A glutamate on one helix of the target, a Microbacteriaceae transcriptional regulator with an XRE-family helix-turn-helix domain, is touched by all three binding loops of the starting binder, a 124-residue nanobody. All structures and binding outcomes described here are computed, and none comes from an experiment.

Target sequence: MSEKDRLMDDASQATASTRPERLWRHLVGEQLRGIRTERGETLRDVAARAAVSPQYLSEIERGHKEPSSEILAALGESLDTTLLDLTNGVADRLRSATASRGEFTLAA

Starting nanobody: QVQLQESGGGLVQAGDSLRLSCAASGRTDSISGMGWFRQAPGKEREFVAGISRKVGITHYADFVKGRFTISRDNVKNTVYLQMNSLKPEDTAVYYCAAQKRLRRLLREEYYVYWGQGTQVTVSS

Computed backbone of the complex, before any changes:
């Protein structure tokens, strides 16, 4: 592997498991799924109210897609929650995840 | 099928702190949102604070203004209300309540299980 390839791979690999945007996306998805399941509602019901497909919502919940701010707001409204409450829940998950890992990857 | 037991009430001075606890027992896997309500003599019962047990969403009444903090211990099936900077107007019976499924935490009609209440008295 060339030095150039190693540097590109190192940057990608070294930050992939600790990248704030990947962690954020996954934690947002977990929070949304947590709220939906705690409400006892299906992907179909929540997605319909938010005008997205059940497949797209499933991908968001699993951290495979990042919703736009408009989609996130629509999902929040569908789940009868506020952006503030949603964000606080994600922050709680982030604190737990970083404490469990003993990592110093938190952005300011 | 779910029993809620409050504790931690008492008589304190204005400015003091108290921590209320609500232990859930029975079929605790069948409950989700939990909250605290209070009722002063001659007044309607009012929402104080609520928390979802799984995802940790919280909601506070406006009069709390950061003085109270709700938290949970899912291992003990217990929620807590830390009440700081208490005022005489906080004097009330405080009730713990629980929802079967997560709904708006501030809406009293979504709570189906209720504790017996614990008295909090704040003297000036």
């Amino acid at each position: 592997m060339s030095e150039k390839d190693r540097l590109m791979d190192d940057a990608s690999q070294a930050t992939a498991s600790t990248r704030p945007e990947r962690l954020w996306r996954h934690l947002v998805g977990e929070q949304l799924r947590g709220i939906r399941t705690e409400r006892g509602e299906t992907l179909r019901d929540v997605a319909a109210r938010a005008a997205v497909s059940p497949q797209y919502l499933s991908e968001i919940e699993r951290g495979h897609k990042e919703p736009s701010s408009e989609i996130l707001a629509a999902l929040g409204e569908s789940l009868d929650t506020t952006l503030l409450d949603l964000t606080n829940g994600v922050a709680d998950r982030l604190r737990s995840a970083t404490a469990s890992r003993g990592e110093f990857t938190l952005a300011a | 099928q779910v029993q809620l037991q409050e504790s931690g009430g008492g008589l304190v001075q204005a400015g003091d702190s108290l921590r209320l606890s609500c232990a859930a027992s029975g079929r605790t896997d069948s409950i989700s949102g939990m909250g605290w309500f209070r009722q002063a003599p001659g007044k309607e019962r009012e929402f104080v604070a609520g928390i979802s047990r799984k995802v940790g969403i919280t909601h506070y009444a406006d009069f709390v203004k950061g003085r109270f903090t709700i938290s949970r211990d899912n291992v003990k099936n217990t929620v807590y209300l830390q009440m700081n900077s208490l005022k005489p107007e906080d004097t009330a019976v405080y009730y713990c309540a629980a929802q079967k499924r997560l709904r708006r935490l501030l809406r009293e009609e979504y709570y189906v299980y209720w504790g017996q209440g614990t008295q909090v008295t704040v003297s000036s």

Numbering is sequential along each chain and follows no antibody scheme. The glutamate, target E38, accepts hydrogen bonds from binder S32 in CDR1 and from the backbone of R53, K54 and V55 in CDR2, while L102 in CDR3 rests against it. Each design is made from, and compared with, the best one so far, called the parent.

The first design carries R103T in CDR3, replacing an arginine that hydrogen-bonds to the backbone of target R39 and lies near its positive charge. With R103T, the binder is predicted to hold the target less firmly. No reliable pose emerges, but the hydrogen bond may be worth more than relief from the like charge.

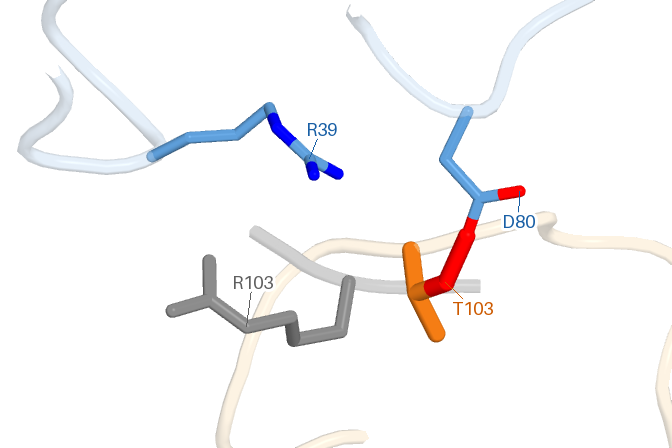
Binder replacement R103T near target R39 and D80, with the old side chain gray, the new one orange and target residues blue. In every panel, a dashed line is a polar contact in that particular model; the text follows the consensus of the predictions, so the two can differ.

S52D changes a CDR2 serine that only grazes target E38. With S52D introduced, the predicted affinity falls sharply. The binder cannot be placed with confidence, plausibly because the new carboxylate repels that of E38.

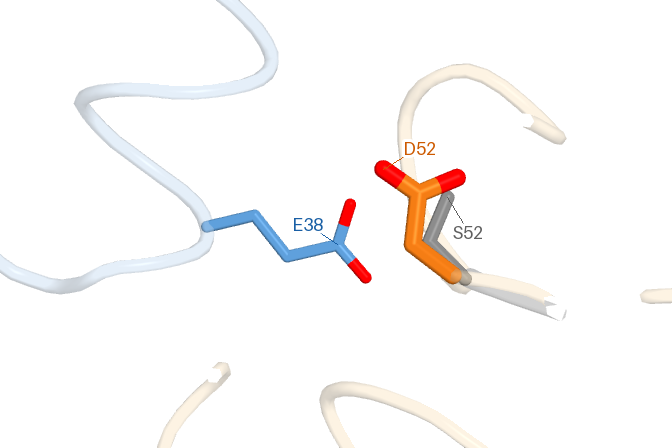
S52D beside target E38, with the variant laid onto the parent's pose.

K54Y replaces a CDR2 lysine that leans on target E38 and bonds to it through the backbone. The computed verdict on K54Y is improved binding, and this design becomes the parent. Y54 makes the same contacts as the lysine, so they do not explain the gain.

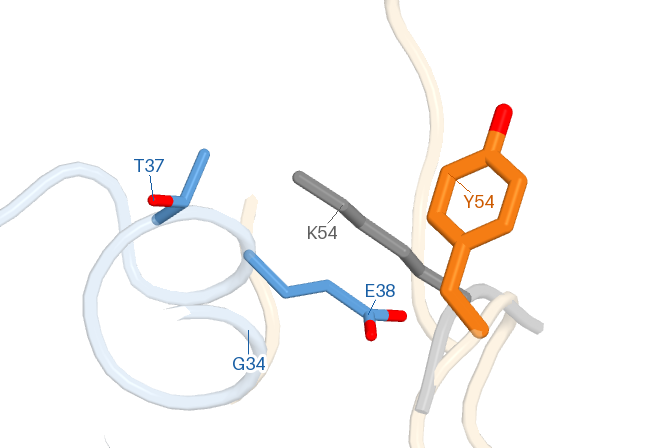
K54Y with target G34, T37 and E38.

I57Q alters a CDR2 isoleucine lying against target I35 and D85. With I57Q, the modelled association seems to deteriorate greatly. The pose is uncertain; in these surroundings, an amide may give up nonpolar contact without finding compensating hydrogen bonds.

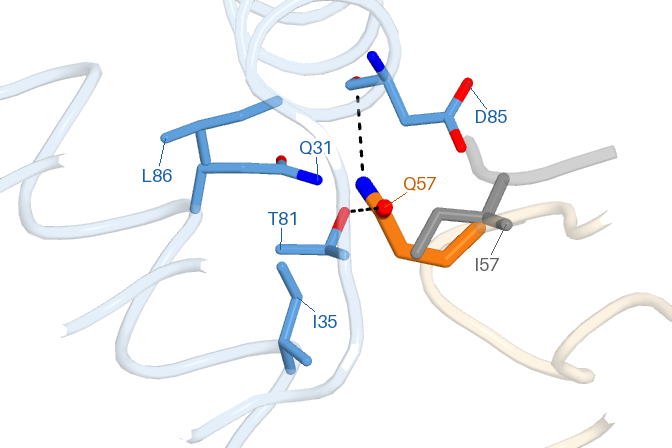
I57Q among target Q31, I35, T81, D85 and L86.

L106G removes a CDR3 side chain that has no lasting contact with the target. One would expect this variant to bind more tightly than the parent, and L106G is carried forward with K54Y. G106 makes no lasting contact either, so any benefit is presumably indirect, perhaps through the shapes the loop can adopt.

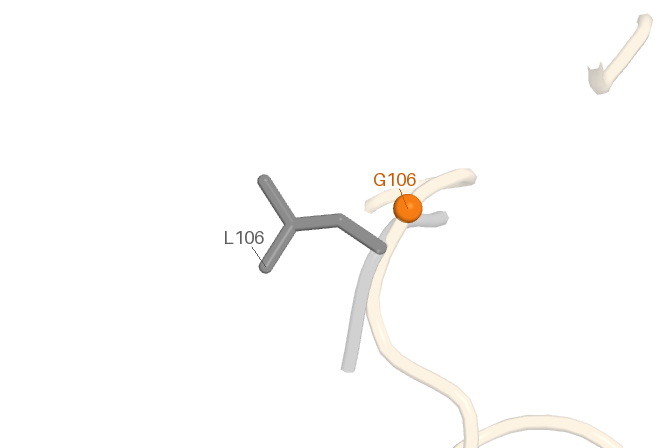
L106G in the binder, with no target residue near enough to draw.

I57Q is next made in the parent containing G106, where I57 still rests on target I35 and D85. The variant is predicted to be a far worse binder than the parent. Again no dependable pose results, suggesting that the glycine in CDR3 does little to accommodate this glutamine.

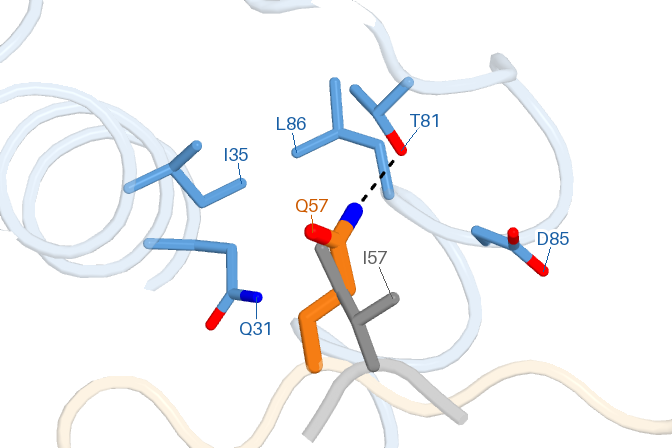
I57Q in the G106 background, with target Q31, I35, T81, D85 and L86.

The next design combines S32R, S52T, G56N and R104E. In the parent, S32 hydrogen-bonds to target E38, S52 and G56 brush target E38 and D92 respectively, and R104 forms a salt bridge with target D80. With these replacements, the binder is predicted to hold the target far less firmly. Its placement is unresolved. Crowding at E38 and repulsion from D80 are both plausible, but this design cannot separate them.

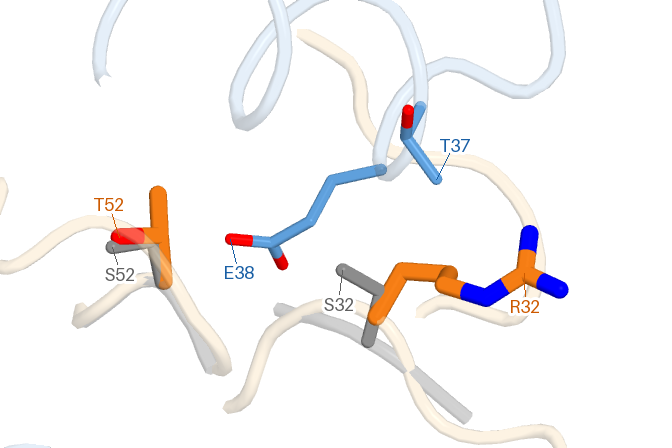
S32R and S52T near target T37 and E38, with the variant laid onto the parent's pose.

I57V trims one carbon from the isoleucine that spans target I35 and D85. With I57V introduced, the computed affinity drops steeply. V57 reaches I35 but not D85, and in CDR3, R101 no longer rests on target R39 and the charge of R103 is no longer close to it. Position 57 apparently needs the length to reach both target residues.

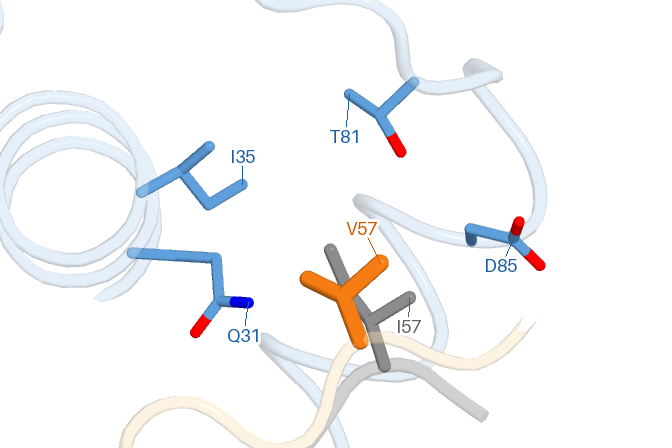
I57V with target Q31, I35, T81 and D85.

S32L exchanges the CDR1 serine that hydrogen-bonds to target E38 for leucine. The predicted verdict is greatly reduced binding. No trustworthy pose is found, probably because leucine brings bulk and no side-chain donor to the carboxylate.

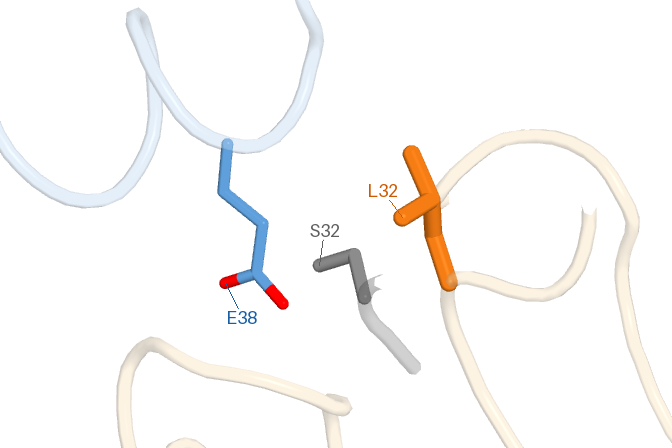
S32L beside target E38.

S32K, R53L, R101H and R104Y are introduced together. Beforehand, S32 and the R53 backbone bond to target E38, R101 lies against target R39, and R104 pairs with target D80. With this set, the modelled association seems to deteriorate severely. The complex is poorly defined, and although loss of the S32 hydroxyl may contribute, no single replacement can be blamed.

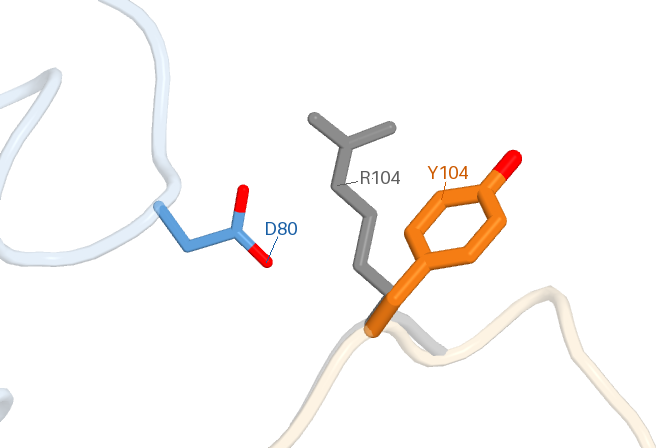
R104Y near target D80, with the variant laid onto the parent's pose.

R104E, on its own, reverses the charge of the CDR3 residue that rests on target D80 and forms a salt bridge with it. One would expect this variant to bind far more weakly than the parent. E104 keeps no stable contact with the target, consistent with repulsion between two carboxylates.

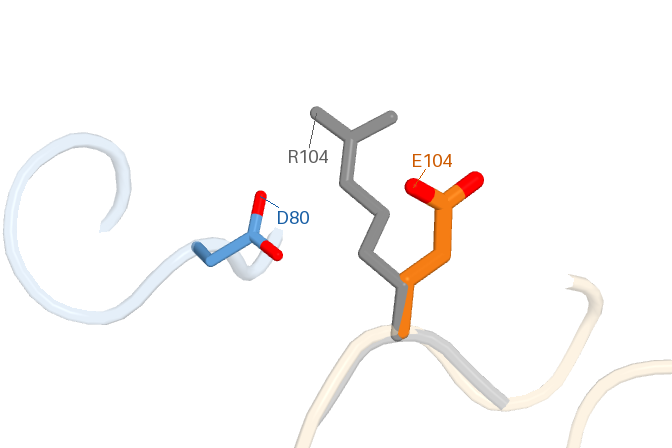
R104E and target D80.

Another design joins D29S, S52G, L102I and R107E. Binder D29 and R107 have no persistent target contacts, and S52 skims target E38, whereas L102 lies against target E38 and R39 and shares a main-chain hydrogen bond with E38. The variant is computed to be a much worse binder than the parent. It has no reliable pose. Disturbance around E38 is one possible cause, though the individual effects are unknown.

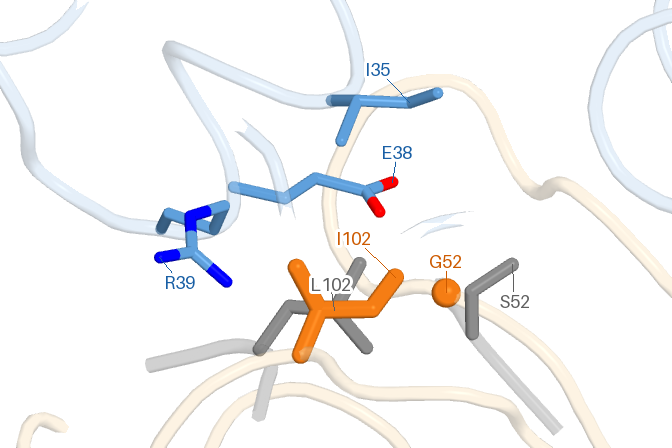
L102I and S52G with target I35, E38 and R39.

R53K, Y54A, G56L and L102V follow as a group. The parent's R53 and Y54 bond to target E38 through their backbones, G56 lightly touches target D92, and L102 covers target E38 and R39. With these replacements, the binder is predicted to hold the target much less firmly. No clear arrangement emerges. Backbone bonds could survive new side chains, so altered packing or loop shape may be responsible.

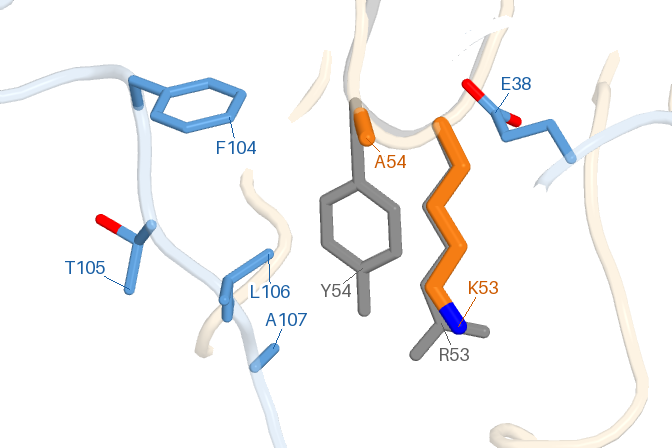
Y54A and R53K, laid onto the parent's pose, with the target's E38, F104, T105, L106 and A107.

Y54K, I57Q, R101Q and R104H are then combined. In the parent, the Y54 backbone bonds to target E38, I57 spans target I35 and D85, R101 leans on target R39, and R104 pairs with target D80. With these replacements introduced, the predicted affinity rises, and the design becomes the parent, retaining G106.

Q57 still rests on I35 and D85 and adds hydrogen bonds to target Q31 and the D85 backbone. The restored K54 lies against E38 and keeps the backbone bond, Q101 only grazes R39, and H104 sits against D80 with a backbone hydrogen bond in place of the salt bridge. Elsewhere, binder S52 now bonds to E38, and binder H59 both touches and bonds to D85, while backbone bonds from binder V55 to Q31 and from L102 to E38 are lost. Since I57Q alone is strongly disfavored, its polar network probably depends on the accompanying replacements, and the gain belongs to the set.

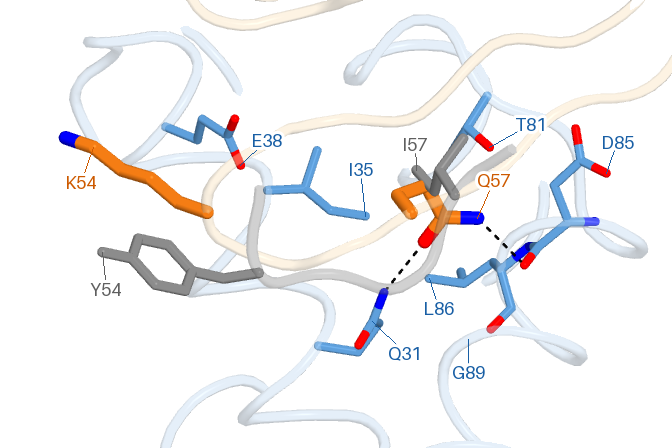
I57Q and Y54K with target Q31, I35, E38, T81, D85, L86 and G89.

S32N puts an amide in place of the hydroxyl that bonds to target E38. The computed verdict on S32N is much reduced binding. N32 scarcely contacts E38, and binder H104 loses its backbone bond to target D80. Polarity alone seems insufficient here, and the small size and geometry of serine probably matter.

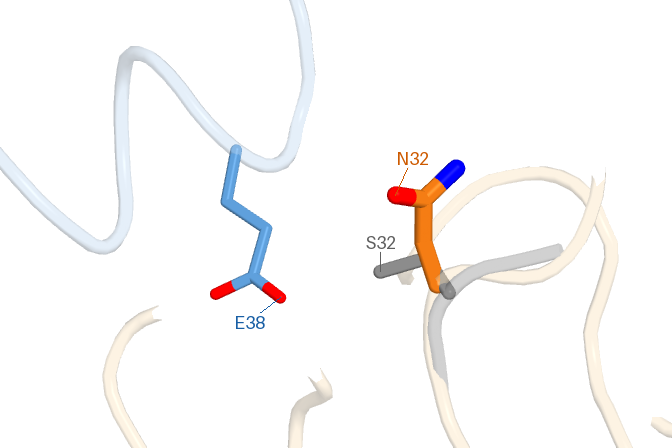
S32N beside target E38.

S52D is made in the current parent, where the serine hydrogen-bonds to target E38. With S52D, the modelled association seems to deteriorate drastically. The pose is indeterminate, probably because a donor to E38 has become a like charge.

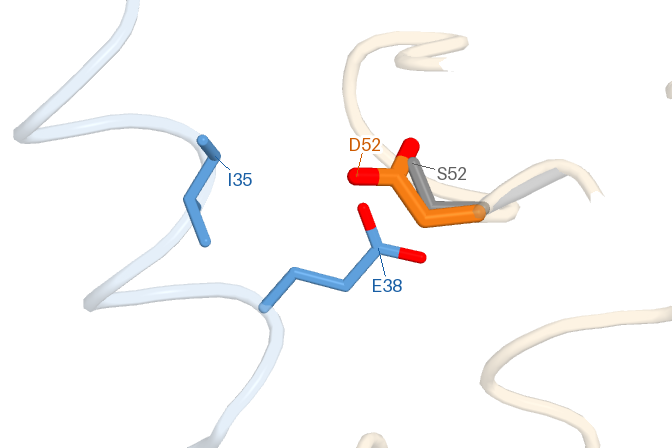
S52D near target I35 and E38, with the variant laid onto the parent's pose.

L102V shortens the CDR3 leucine that lies across target E38 and R39. One would expect this variant to bind much more weakly than the parent. It cannot be positioned reliably, and valine may be too short, or branched too near the backbone, to cover the aliphatic parts of those side chains.

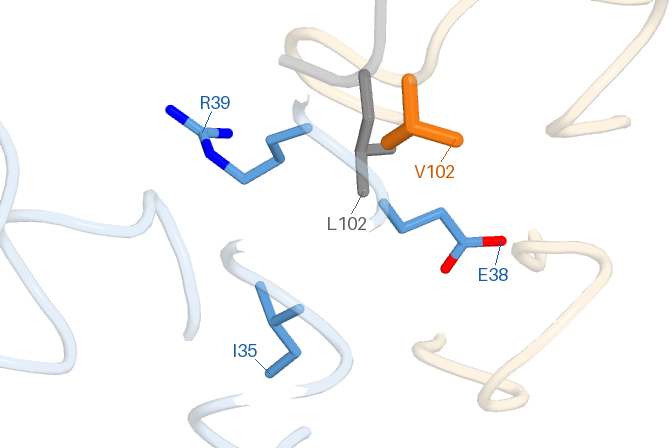
L102V with target I35, E38 and R39.

L102I swaps the same leucine, resting on target E38 and R39, for its isomer. The variant is predicted to be a far worse binder than the parent. No convincing pose is obtained. Because size is conserved, the likely difficulty is the β-branch that isoleucine shares with valine.

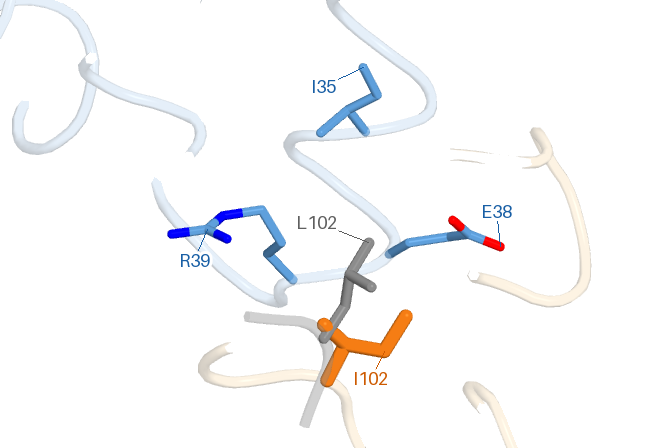
L102I with target I35, E38 and R39.

The best design overall is the one produced by Y54K, I57Q, R101Q and R104H. With position 54 back to lysine, it differs from the start by I57Q, R101Q, R104H and L106G. It is predicted to bind far better than the starting nanobody, and its interface is modelled with confidence.

Best design: QVQLQESGGGLVQAGDSLRLSCAASGRTDSISGMGWFRQAPGKEREFVAGISRKVGQTHYADFVKGRFTISRDNVKNTVYLQMNSLKPEDTAVYYCAAQKQLRHLGREEYYVYWGQGTQVTVSS

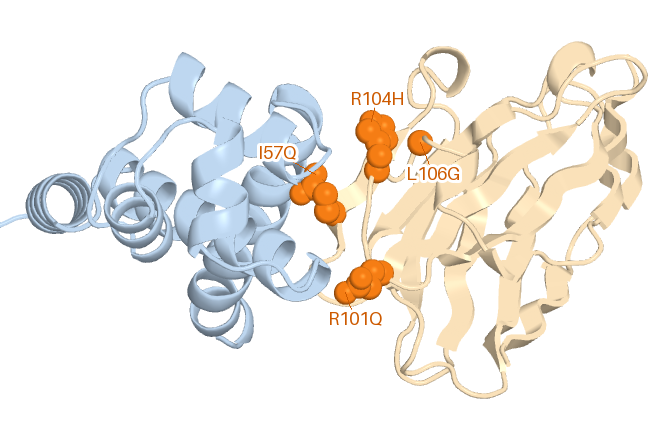
The whole complex, with the target pale blue, the binder pale orange and side chains that differ from the start as orange spheres.

The predictions favor a binder that surrounds target E38 with neutral hydrogen-bond donors: small serines at 32 and 52, and the backbone of residues 53 to 55. Nonpolar contacts flank these bonds, with V55 on target G34 and I35 and leucine at 102 on target E38 and R39. Position 57 should reach both target I35 and D85, either as isoleucine or as glutamine, which is favored only in the design also carrying K54, Q101 and H104, where H59 joins it at D85. Arginine is preferred to threonine at 103, by the backbone of target R39, and target D80 accepts arginine at 104 or, in that same combination, histidine. The predictions disfavor acidic residues at 52 and 104, larger side chains at 32, shortening 57 to valine, and β-branched residues at 102.